The target is a YlbF family regulator from Oscillospiraceae, and the sequence shown may be only one domain of it. The site on it is almost entirely helical. It combines a greasy patch (I42, F45, Y77, I80, M86, Y89) with a polar, partly charged stretch (R49, N53, Q63, N70, R74), and R29 and S32 lie at one edge. The binder is a 70-residue minibinder that meets this surface mainly with helix 1 and helix 3, helped by a loop and helix 4. Every structure and every outcome described here is computed; nothing has been measured at the bench.

Target sequence: MEEKIVSMAREIGKLLQEEECYAKMESERIASDADKELQDLIGEFNLKRIAINEEGMKKDRDQEKIQNFNNEMREIYGKIMQNEHMIAYNEAKSELDKIVGRVAAIITNSANGEDPETTDVHQGCSGDCSGCSSCG

Starting binder sequence: SFPLIFKVLKIHKELMEAPDPKKVNLEVLEEYPDSVDIVSLLMAMAAAYPNEIGEKTFDKAKEQYQKLIQ

The two are predicted to dock like this:
Amino acid sequence: MEEKIVSMAREIGKLLQEEECYAKMESERIASDADKELQDLIGEFNLKRIAINEEGMKKDRDQEKIQNFNNEMREIYGKIMQNEHMIAYNEAKSELDKIVGRVAAIITNSANGEDPETTDVHQGCSGDCSGCSSCG
Amino acid sequence: SFPLIFKVLKIHKELMEAPDPKKVNLEVLEEYPDSVDIVSLLMAMAAAYPNEIGEKTFDKAKEQYQKLIQ
């Protein structure tokens, strides 16, 4: 009985890996690795992180210097996240996370006594009222 | 690898947006104690936000970092 539940969970895992968003994540990961400009920005982000840590380890650390490095790190982060492959990867990851979250909600709600055939993600409204229409 | 750097970038965002960055920092350290990149990020964030994350959090992250690179 328990072994059957685990077997079904493994099948869910296989189906998740068959999702279009999963394949998109993989292709954008490969493209990201090949994008020299993006890799240079990631390197700059890491260098700022190292610079903050080096200053932070000093007995007489200069907090203004740390804040300046942090501001630069945040700016570099912004440029990284504007990269087309980062954007596409993040969107695909968000879509995959939504599927996983929905499956987890159905399992949890069923374990708490809700009808497995109709339960779904709880988004606030428990009826057909405005802004929420989950009618599972 | 790319999955690791993406995770580092997401943690950076989470710490920047968290209502309680000190709690988020501790939870992340417990979740990824063996990742040099994540521990190093937490160390840097603690140094950058001493009022929010605290100097003792920096010391804890530094200890873990030094353990990992030995």
């Amino acid at each position: 009985m328990e072994e059957k539940i685990v077997s079904m969970a493994r099948e869910i895992g296989k189906l998740l890996q068959e999702e279009e968003c999963y394949a998109k994540m993989e292709s954008e990961r490969i493209a990201s690795d090949a994008d020299k400009e993006l890799q240079d920005l990631i390197g700059e982000f890491n260098l700022k992180r190292i610079a903050i840590n080096e200053e932070g380890m000093k007995k007489d650390r200069d907090q203004e210097k740390i804040q300046n490095f942090n501001n630069e790190m945040r700016e570099i982060y912004g440029k990284i996240m504007q990269n087309e492959h980062m954007i596409a990867y993040n969107e695909a990851k968000s879509e995959l996370d939504k599927i996983v979250g929905r499956v987890a909600a159905i399992i949890t709600n069923s374990a708490n006594g809700e009808d497995p055939e109709t339960t779904d993600v709880h988004q606030g409204c428990s009826g057909d009222c405005s802004g929420c229409s989950s009618c599972g | 690898s790319f999955p690791l750097i993406f995770k580092v970038l997401k943690i950076h965002k989470e710490l920047m947006e968290a209502p309680d960055p000190k709690k988020v920092n501790l939870e992340v350290l417990e979740e990824y104690p063996d990742s040099v990149d994540i521990v190093s990020l937490l160390m840097a964030m603690a140094a950058a936000y001493p009022n929010e994350i605290g100097e003792k959090t920096f010391d804890k992250a530094k200890e873990q970092y030094q353990k990992l690179i030995q």

In the starting design, helix 1 lays F2, F6 and L9 against the greasy patch. Helix 3 brings D37, S40, M43 and A44 to R49, N53 and their neighbors, while P50 and F58 touch Q63, G56 and M57. This design is the first "current lead". Each step below changes the current lead, and a substitution is kept only if the result is predicted to be better.

### Step 1: M43D

Q: M43 sits on binder helix 3. What does M43D do to predicted affinity?

A: Predicted affinity is much lower, and the starting design remains the current lead. M43 rests on target residues N53 and M57. With D43 the model finds no pose it trusts, so no replacement contacts can be read. A likely reason is that a charged aspartate is a poor partner for the greasy side chain of M57.

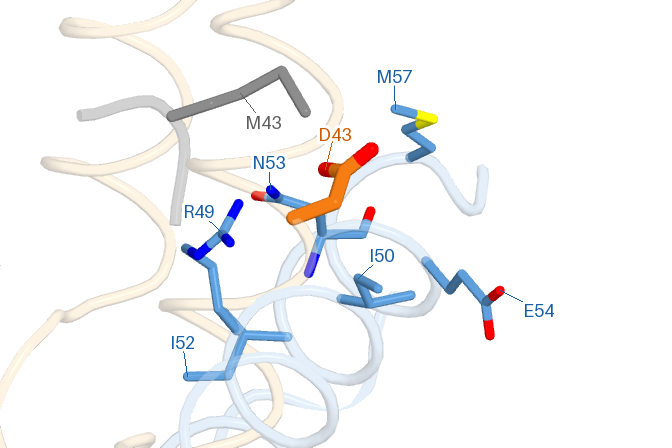
M43D laid onto the earlier design's pose, with the old side chain gray, the new one orange and target residues including N53 and M57 blue. Throughout, dashed lines are the polar contacts of just the one model drawn; some don't hold up in repeat predictions, and the text doesn't count them.

### Step 2: D37Y, Y49I, K62R

Q: Three substitutions arrive together: D37Y on helix 3, Y49I in the loop and K62R on helix 4. How does the set fare?

A: The set gives a much lower predicted affinity, so the current lead is unchanged. D37 forms a salt bridge with target R49, whereas Y49 and K62 make only marginal contact with R74 and M57. The predicted pose of the triple variant is unreliable. Tyrosine has no negative charge to offer R49, which may contribute, but the three effects cannot be separated.

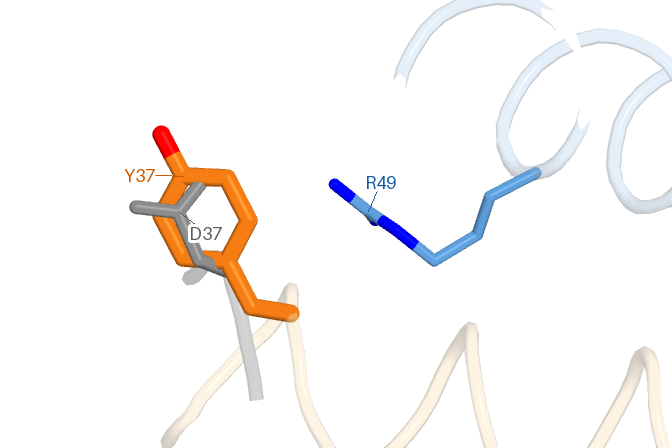
D37Y beside target residue R49.

### Step 3: L9S

Q: L9 lies in the middle of helix 1's contact face. What follows from L9S?

A: Predicted affinity is lower, plainly though not drastically, and the current lead stays. L9 packs against target F45, Y77 and I80; S9 holds no lasting contact with the target. Nearby, I5 shifts from I42 to F45, P3 loses R29 and H12 loses F45. Serine is small and polar, so it probably cannot fill the greasy space that leucine occupies.

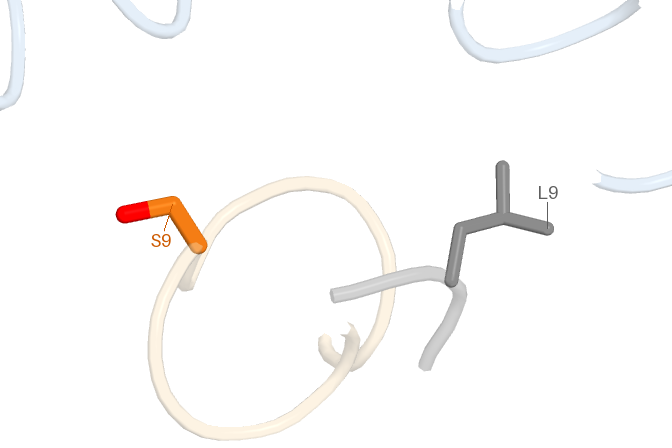
L9S, with the old binder laid onto the new pose; no target residue is close enough to be drawn.

### Step 4: L9Y

Q: The same position now receives a large aromatic side chain, L9Y. What is the outcome?

A: This substitution makes predicted affinity much lower, and the current lead is kept. The leucine it replaces touches F45, Y77 and I80, while the model cannot place the tyrosine variant with confidence. Tyrosine is bulkier than leucine and carries a hydroxyl, so it may fit poorly here.

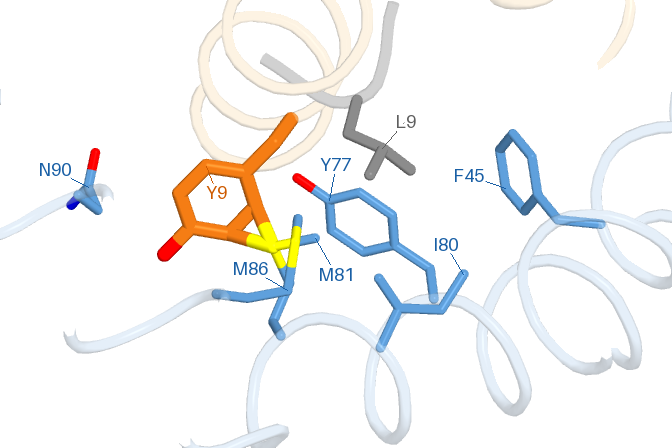
L9Y with target residues including F45, Y77 and I80.

### Step 5: L9Y, E55R, F58M

Q: L9Y returns alongside two helix 4 substitutions, E55R and F58M. What does the combination do?

A: Once more predicted affinity is much lower, and the current lead does not change. L9 contacts F45, Y77 and I80, F58 packs on G56 and M57, and E55 has no steady target contact. The variant gives no dependable pose. L9Y is already very unfavorable alone, which could account for the result, so E55R and F58M remain unjudged.

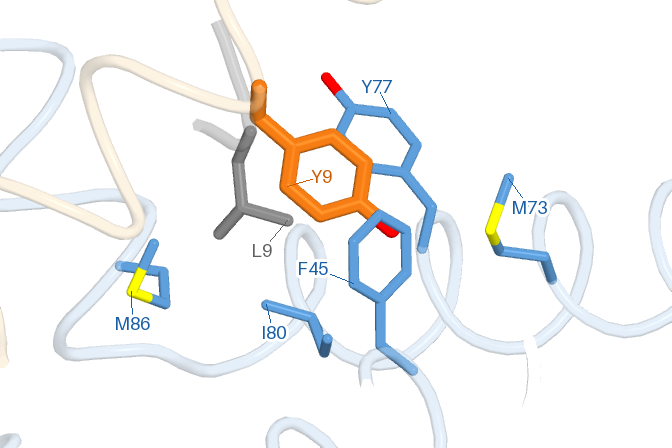
L9Y laid onto the earlier design's pose, with target residues including F45, Y77 and I80.

### Step 6: F6K, D37W, M43N

Q: F6K changes helix 1, while D37W and M43N change helix 3. Where does predicted affinity go?

A: It is much lower, and the current lead holds its place. F6 packs on target M86, Y89 and N90, D37 pairs with R49, and M43 covers N53 and M57. All three contacts are put at risk together, and the modelled complex is too uncertain to show what replaces them. Lysine's charge is an unlikely match for M86 and Y89, but no single substitution can be blamed.

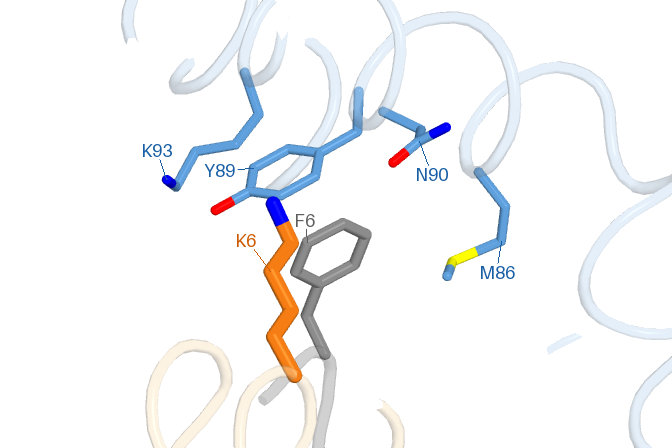
F6K laid onto the earlier design's pose, with target residues M86, Y89, N90 and K93.

### Step 7: L9K, D37R, Y49G

Q: L9K on helix 1, D37R on helix 3 and Y49G in the loop are made together. What is predicted?

A: Predicted affinity is much lower for this trio, leaving the current lead as it is. L9 has greasy contacts with F45, Y77 and I80, D37 has its salt bridge with R49, and Y49 has a slight touch on R74. No trustworthy pose emerges. Placing an arginine where an aspartate faced target R49 swaps attraction for likely repulsion, though L9K may matter as much.

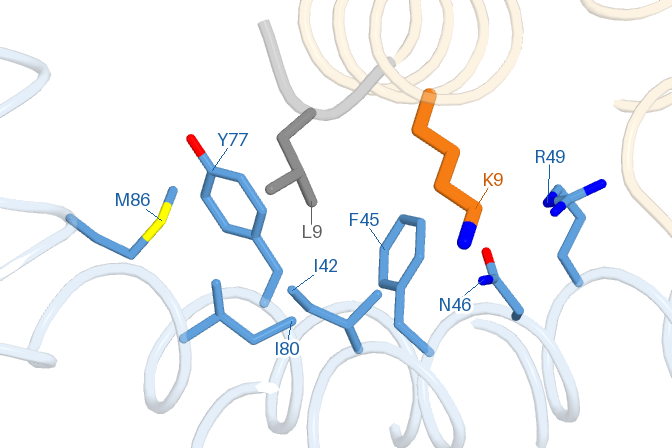
L9K laid onto the earlier design's pose, with target residues including F45, R49, Y77 and I80.

### Step 8: P50N

Q: P50 sits in the loop after helix 3. How does P50N change the prediction?

A: The result is a much lower predicted affinity, and the current lead stands. P50 packs on target Q63, and the asparagine variant has no pose firm enough to interpret. One contact seems little to explain so large a drop. Proline is more rigid than asparagine, so a looser loop is a possible cause, but the contacts do not show it.

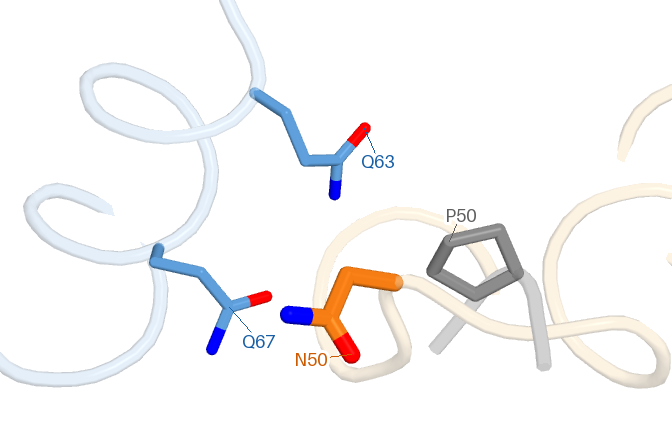
P50N laid onto the earlier design's pose, with target residues Q63 and Q67.

### Step 9: A44Q

Q: A44 is a small residue on helix 3. What happens with A44Q?

A: Predicted affinity is much lower, so A44 stays in the current lead. The alanine packs on R49 and I52, and its backbone hydrogen-bonds to N53. Q44 instead packs on I52, N53 and M73, losing that hydrogen bond. The backbone of D37 gains a hydrogen bond to R49, but L41 loses its packing on R49 and F58 its packing on G56. The longer glutamine probably crowds a space that suits alanine.

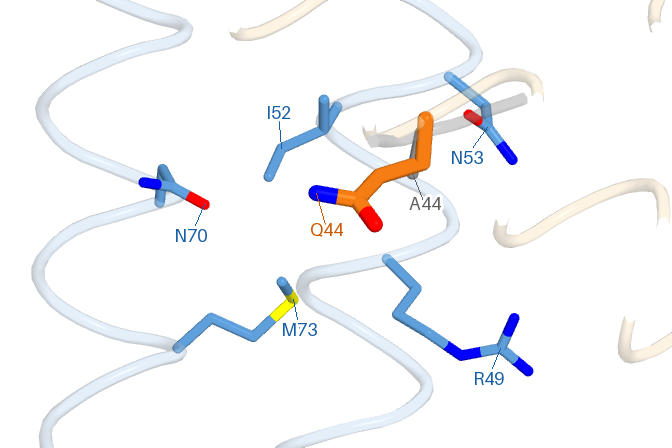
A44Q with target residues R49, I52, N53, N70 and M73.

### Step 10: Y49F

Q: Y49F removes only a hydroxyl from a loop residue. Does the prediction move?

A: Predicted affinity is essentially unchanged, and the current lead is retained. Y49 makes only a weak contact with target R74, and F49 makes a similarly weak one with Q67. With so little contact on either side, a small effect is unsurprising.

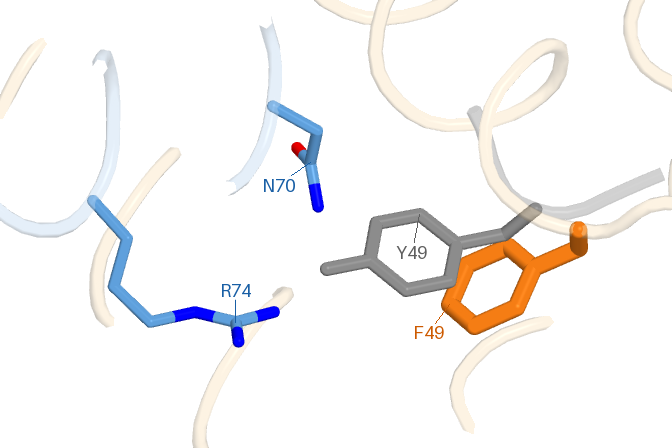
Y49F with target residues N70 and R74.

### Step 11: L9K, A44E, K62R

Q: L9K on helix 1, A44E on helix 3 and K62R on helix 4 come as a group. What is their joint effect?

A: Jointly they leave predicted affinity much lower, and the current lead carries on. L9 packs on F45, Y77 and I80; A44 packs on R49 and I52 and has its backbone hydrogen bond to N53; K62 only grazes M57. The model offers no reliable pose. Charge at position 9 would face a greasy patch, a plausible cost, but the group does not reveal each substitution's share.

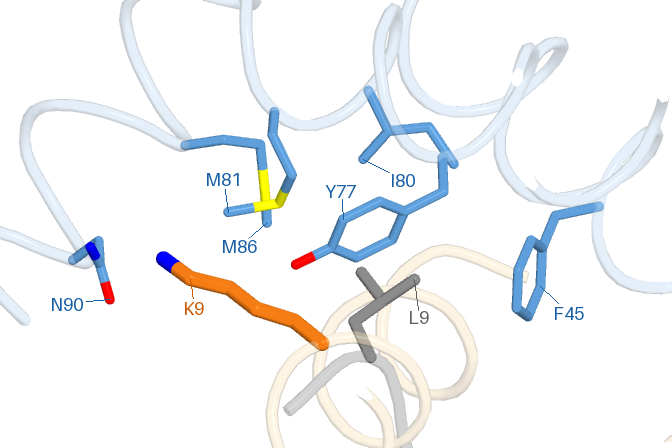
L9K laid onto the earlier design's pose, with target residues including F45, Y77 and I80.

### Step 12: L41F

Q: L41F places an aromatic ring on helix 3. What does it do?

A: Predicted affinity is higher, and the design with L41F becomes the current lead. L41 packs on target R49 alone; F41 packs on both R49 and F45, and M45 gains M73. There are losses too: L9 no longer packs on I80, M16 no longer packs on R74, and the D37 salt bridge with R49 is absent. The larger aromatic surface against F45 and R49 may outweigh them.

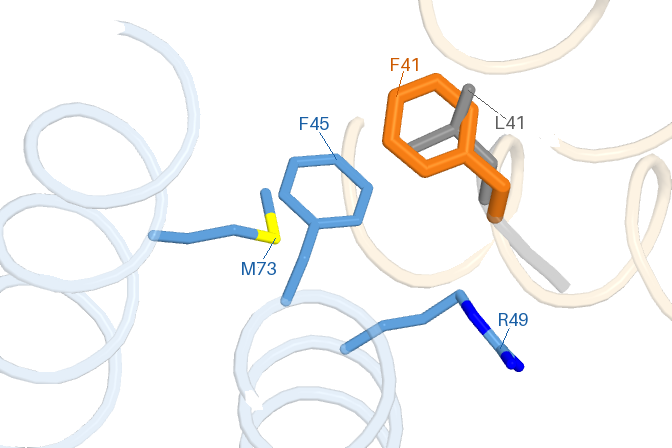
L41F with target residues F45, R49 and M73.

### Step 13: P3F, F6Y, H12Y

Q: Three helix 1 substitutions, P3F, F6Y and H12Y, are added to the L41F design. How do they fare?

A: Together they make predicted affinity higher again, and all three join L41F in the current lead. F3 packs on R29, as P3 does. F6 packs on M86 and Y89; Y6 keeps both, adds N90 and K93, and hydrogen-bonds to N90. H12 touches only Y77, while Y12 packs on F45, M73, R74 and Y77, and its side chain hydrogen-bonds to N70 and to the backbone of N70 and R74. L9 regains I80 and M16 regains R74, though F41 loses F45 and Y49 loses N70. Tyrosine can pack and hydrogen-bond at once, which fits this mixed surface, but the gain belongs to the set.

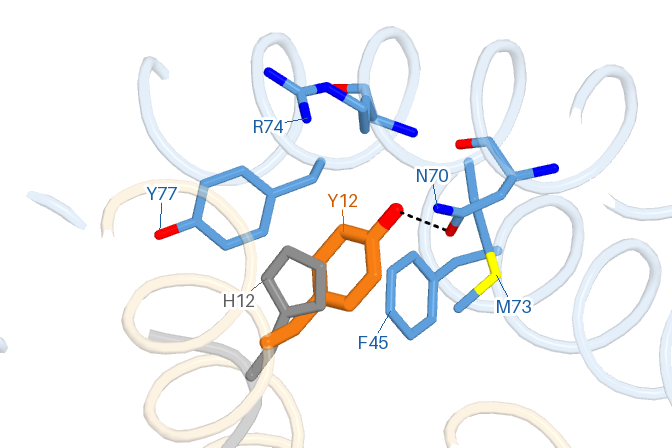
H12Y with target residues F45, N70, M73, R74 and Y77.

### Step 14: F58W

Q: F58W exchanges one aromatic for a larger one on helix 4. What changes?

A: Predicted affinity stays about the same, so the current lead keeps F58. Both the phenylalanine and the tryptophan pack on target G56 and M57. Either ring seems able to do the same greasy job.

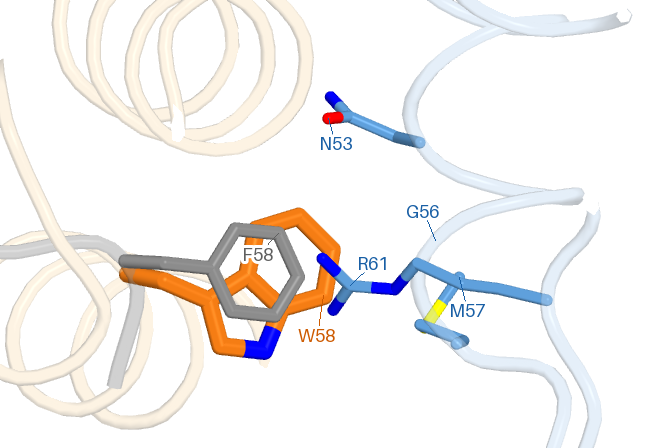
F58W with target residues N53, G56, M57 and R61.

### Step 15: F58T

Q: The same position now loses its ring in F58T. What is the consequence?

A: Predicted affinity is much lower, and the current lead is unaltered. F58 packs on G56 and M57, whereas T58 has no lasting target contact. Further away, V8 loses F45 and Y12 loses its hydrogen bonds to N70, while Y49 gains one to N70. Threonine is smaller and more polar, so it likely leaves M57 uncovered.

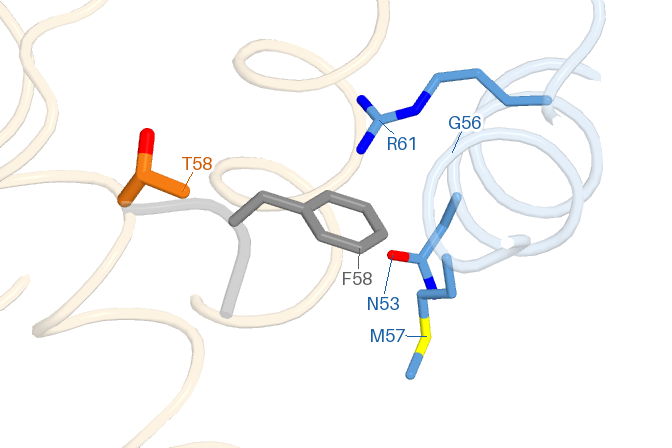
F58T with target residues N53, G56, M57 and R61.

### Step 16: F2D, A47P, F58W

Q: F2D on helix 1, A47P on helix 3 and F58W on helix 4 are combined. What results?

A: Predicted affinity is much lower, and the current lead survives intact. F2 packs on R29, S32, M86 and Y89, A47 has a backbone hydrogen bond to Q63, and F58 covers G56 and M57. The variant yields no pose worth reading. F58W alone is nearly neutral, so suspicion falls on F2D, A47P or both. Proline tends to disrupt helices, and aspartate gives up greasy packing.

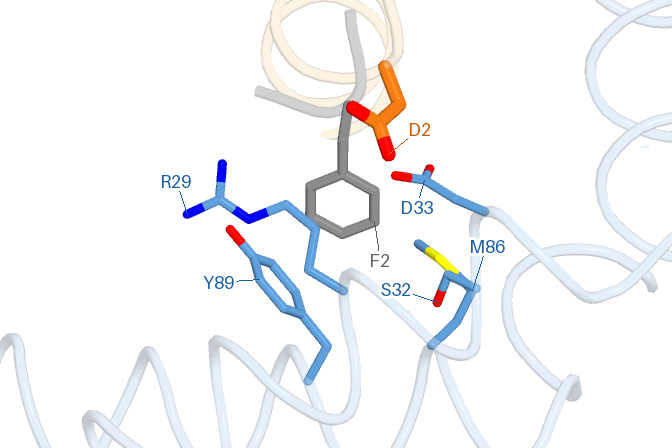
F2D with target residues R29, S32, D33, M86 and Y89.

### Step 17: S40W, A48W, P50K

Q: S40W and A48W put two large rings on helix 3, and P50K puts a charge in the loop. Where does this lead?

A: It leads to a much lower predicted affinity, and the current lead is not replaced. S40 hydrogen-bonds to R49, and its backbone to N53; W40 packs on M57 instead. A48 packs on N70 with a backbone hydrogen bond to Q67; W48 moves to R61, Q63 and I66. P50 packs on Q63, but K50 finds no steady partner. F41 gains I52 and N53 and I38 gains R49, while M43 loses N53, V8 loses F45 and Y12 loses its bond to the N70 backbone. Bulk probably displaces close polar contacts, though the shares stay unknown.

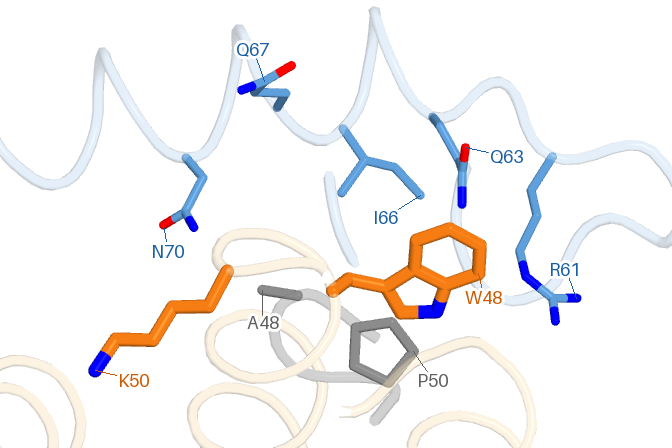
A48W and P50K with target residues R61, Q63, I66, Q67 and N70.

### The final design

The overall best is the starting design plus L41F, P3F, F6Y and H12Y. Its predicted affinity is much higher than the start's, and its modelled interface is confident, with the D37 salt bridge to R49 present.

Final binder sequence: SFFLIYKVLKIYKELMEAPDPKKVNLEVLEEYPDSVDIVSFLMAMAAAYPNEIGEKTFDKAKEQYQKLIQ

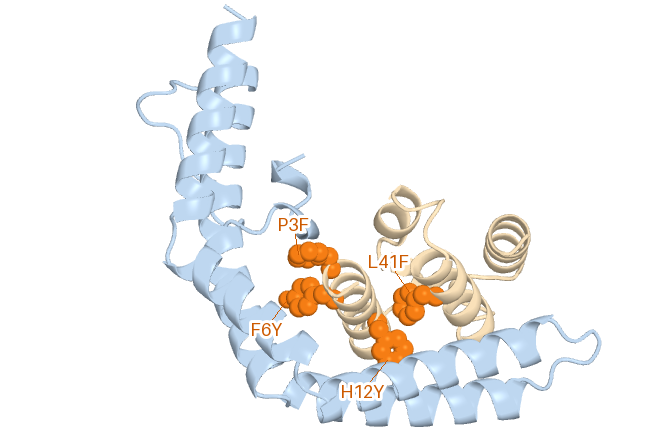
The whole final complex, target pale blue and binder pale orange, with side chains that differ from the start as orange spheres.

### What this target wants from a binder

The predictions favor a greasy helix 1 with some polar reach. Position 9 wants leucine against F45, Y77 and I80: serine is worse, tyrosine much worse, and lysine appears only in failing groups. Tyrosines at 6 and 12 and phenylalanine at 3 are favored as a set, not individually proven. F2 is best kept, though its aspartate variant was never isolated.

On helix 3, the predictions favor an aromatic at 41 and a small alanine at 44, where glutamine is costly. Position 43 suits methionine over N53 and M57, and aspartate there is strongly disfavored. Keeping D37 opposite R49 is sensible chemistry, yet it was replaced only within groups. The same doubt applies to keeping S40, A47 and A48.

P50 is worth keeping, since asparagine alone is costly. Position 58 needs an aromatic ring over G56 and M57: phenylalanine and tryptophan are equivalent, threonine is not. Position 49 tolerates phenylalanine. Above all, the predictions advise against putting charge on the greasy patch, or bulk where helix 3 sits close to the target.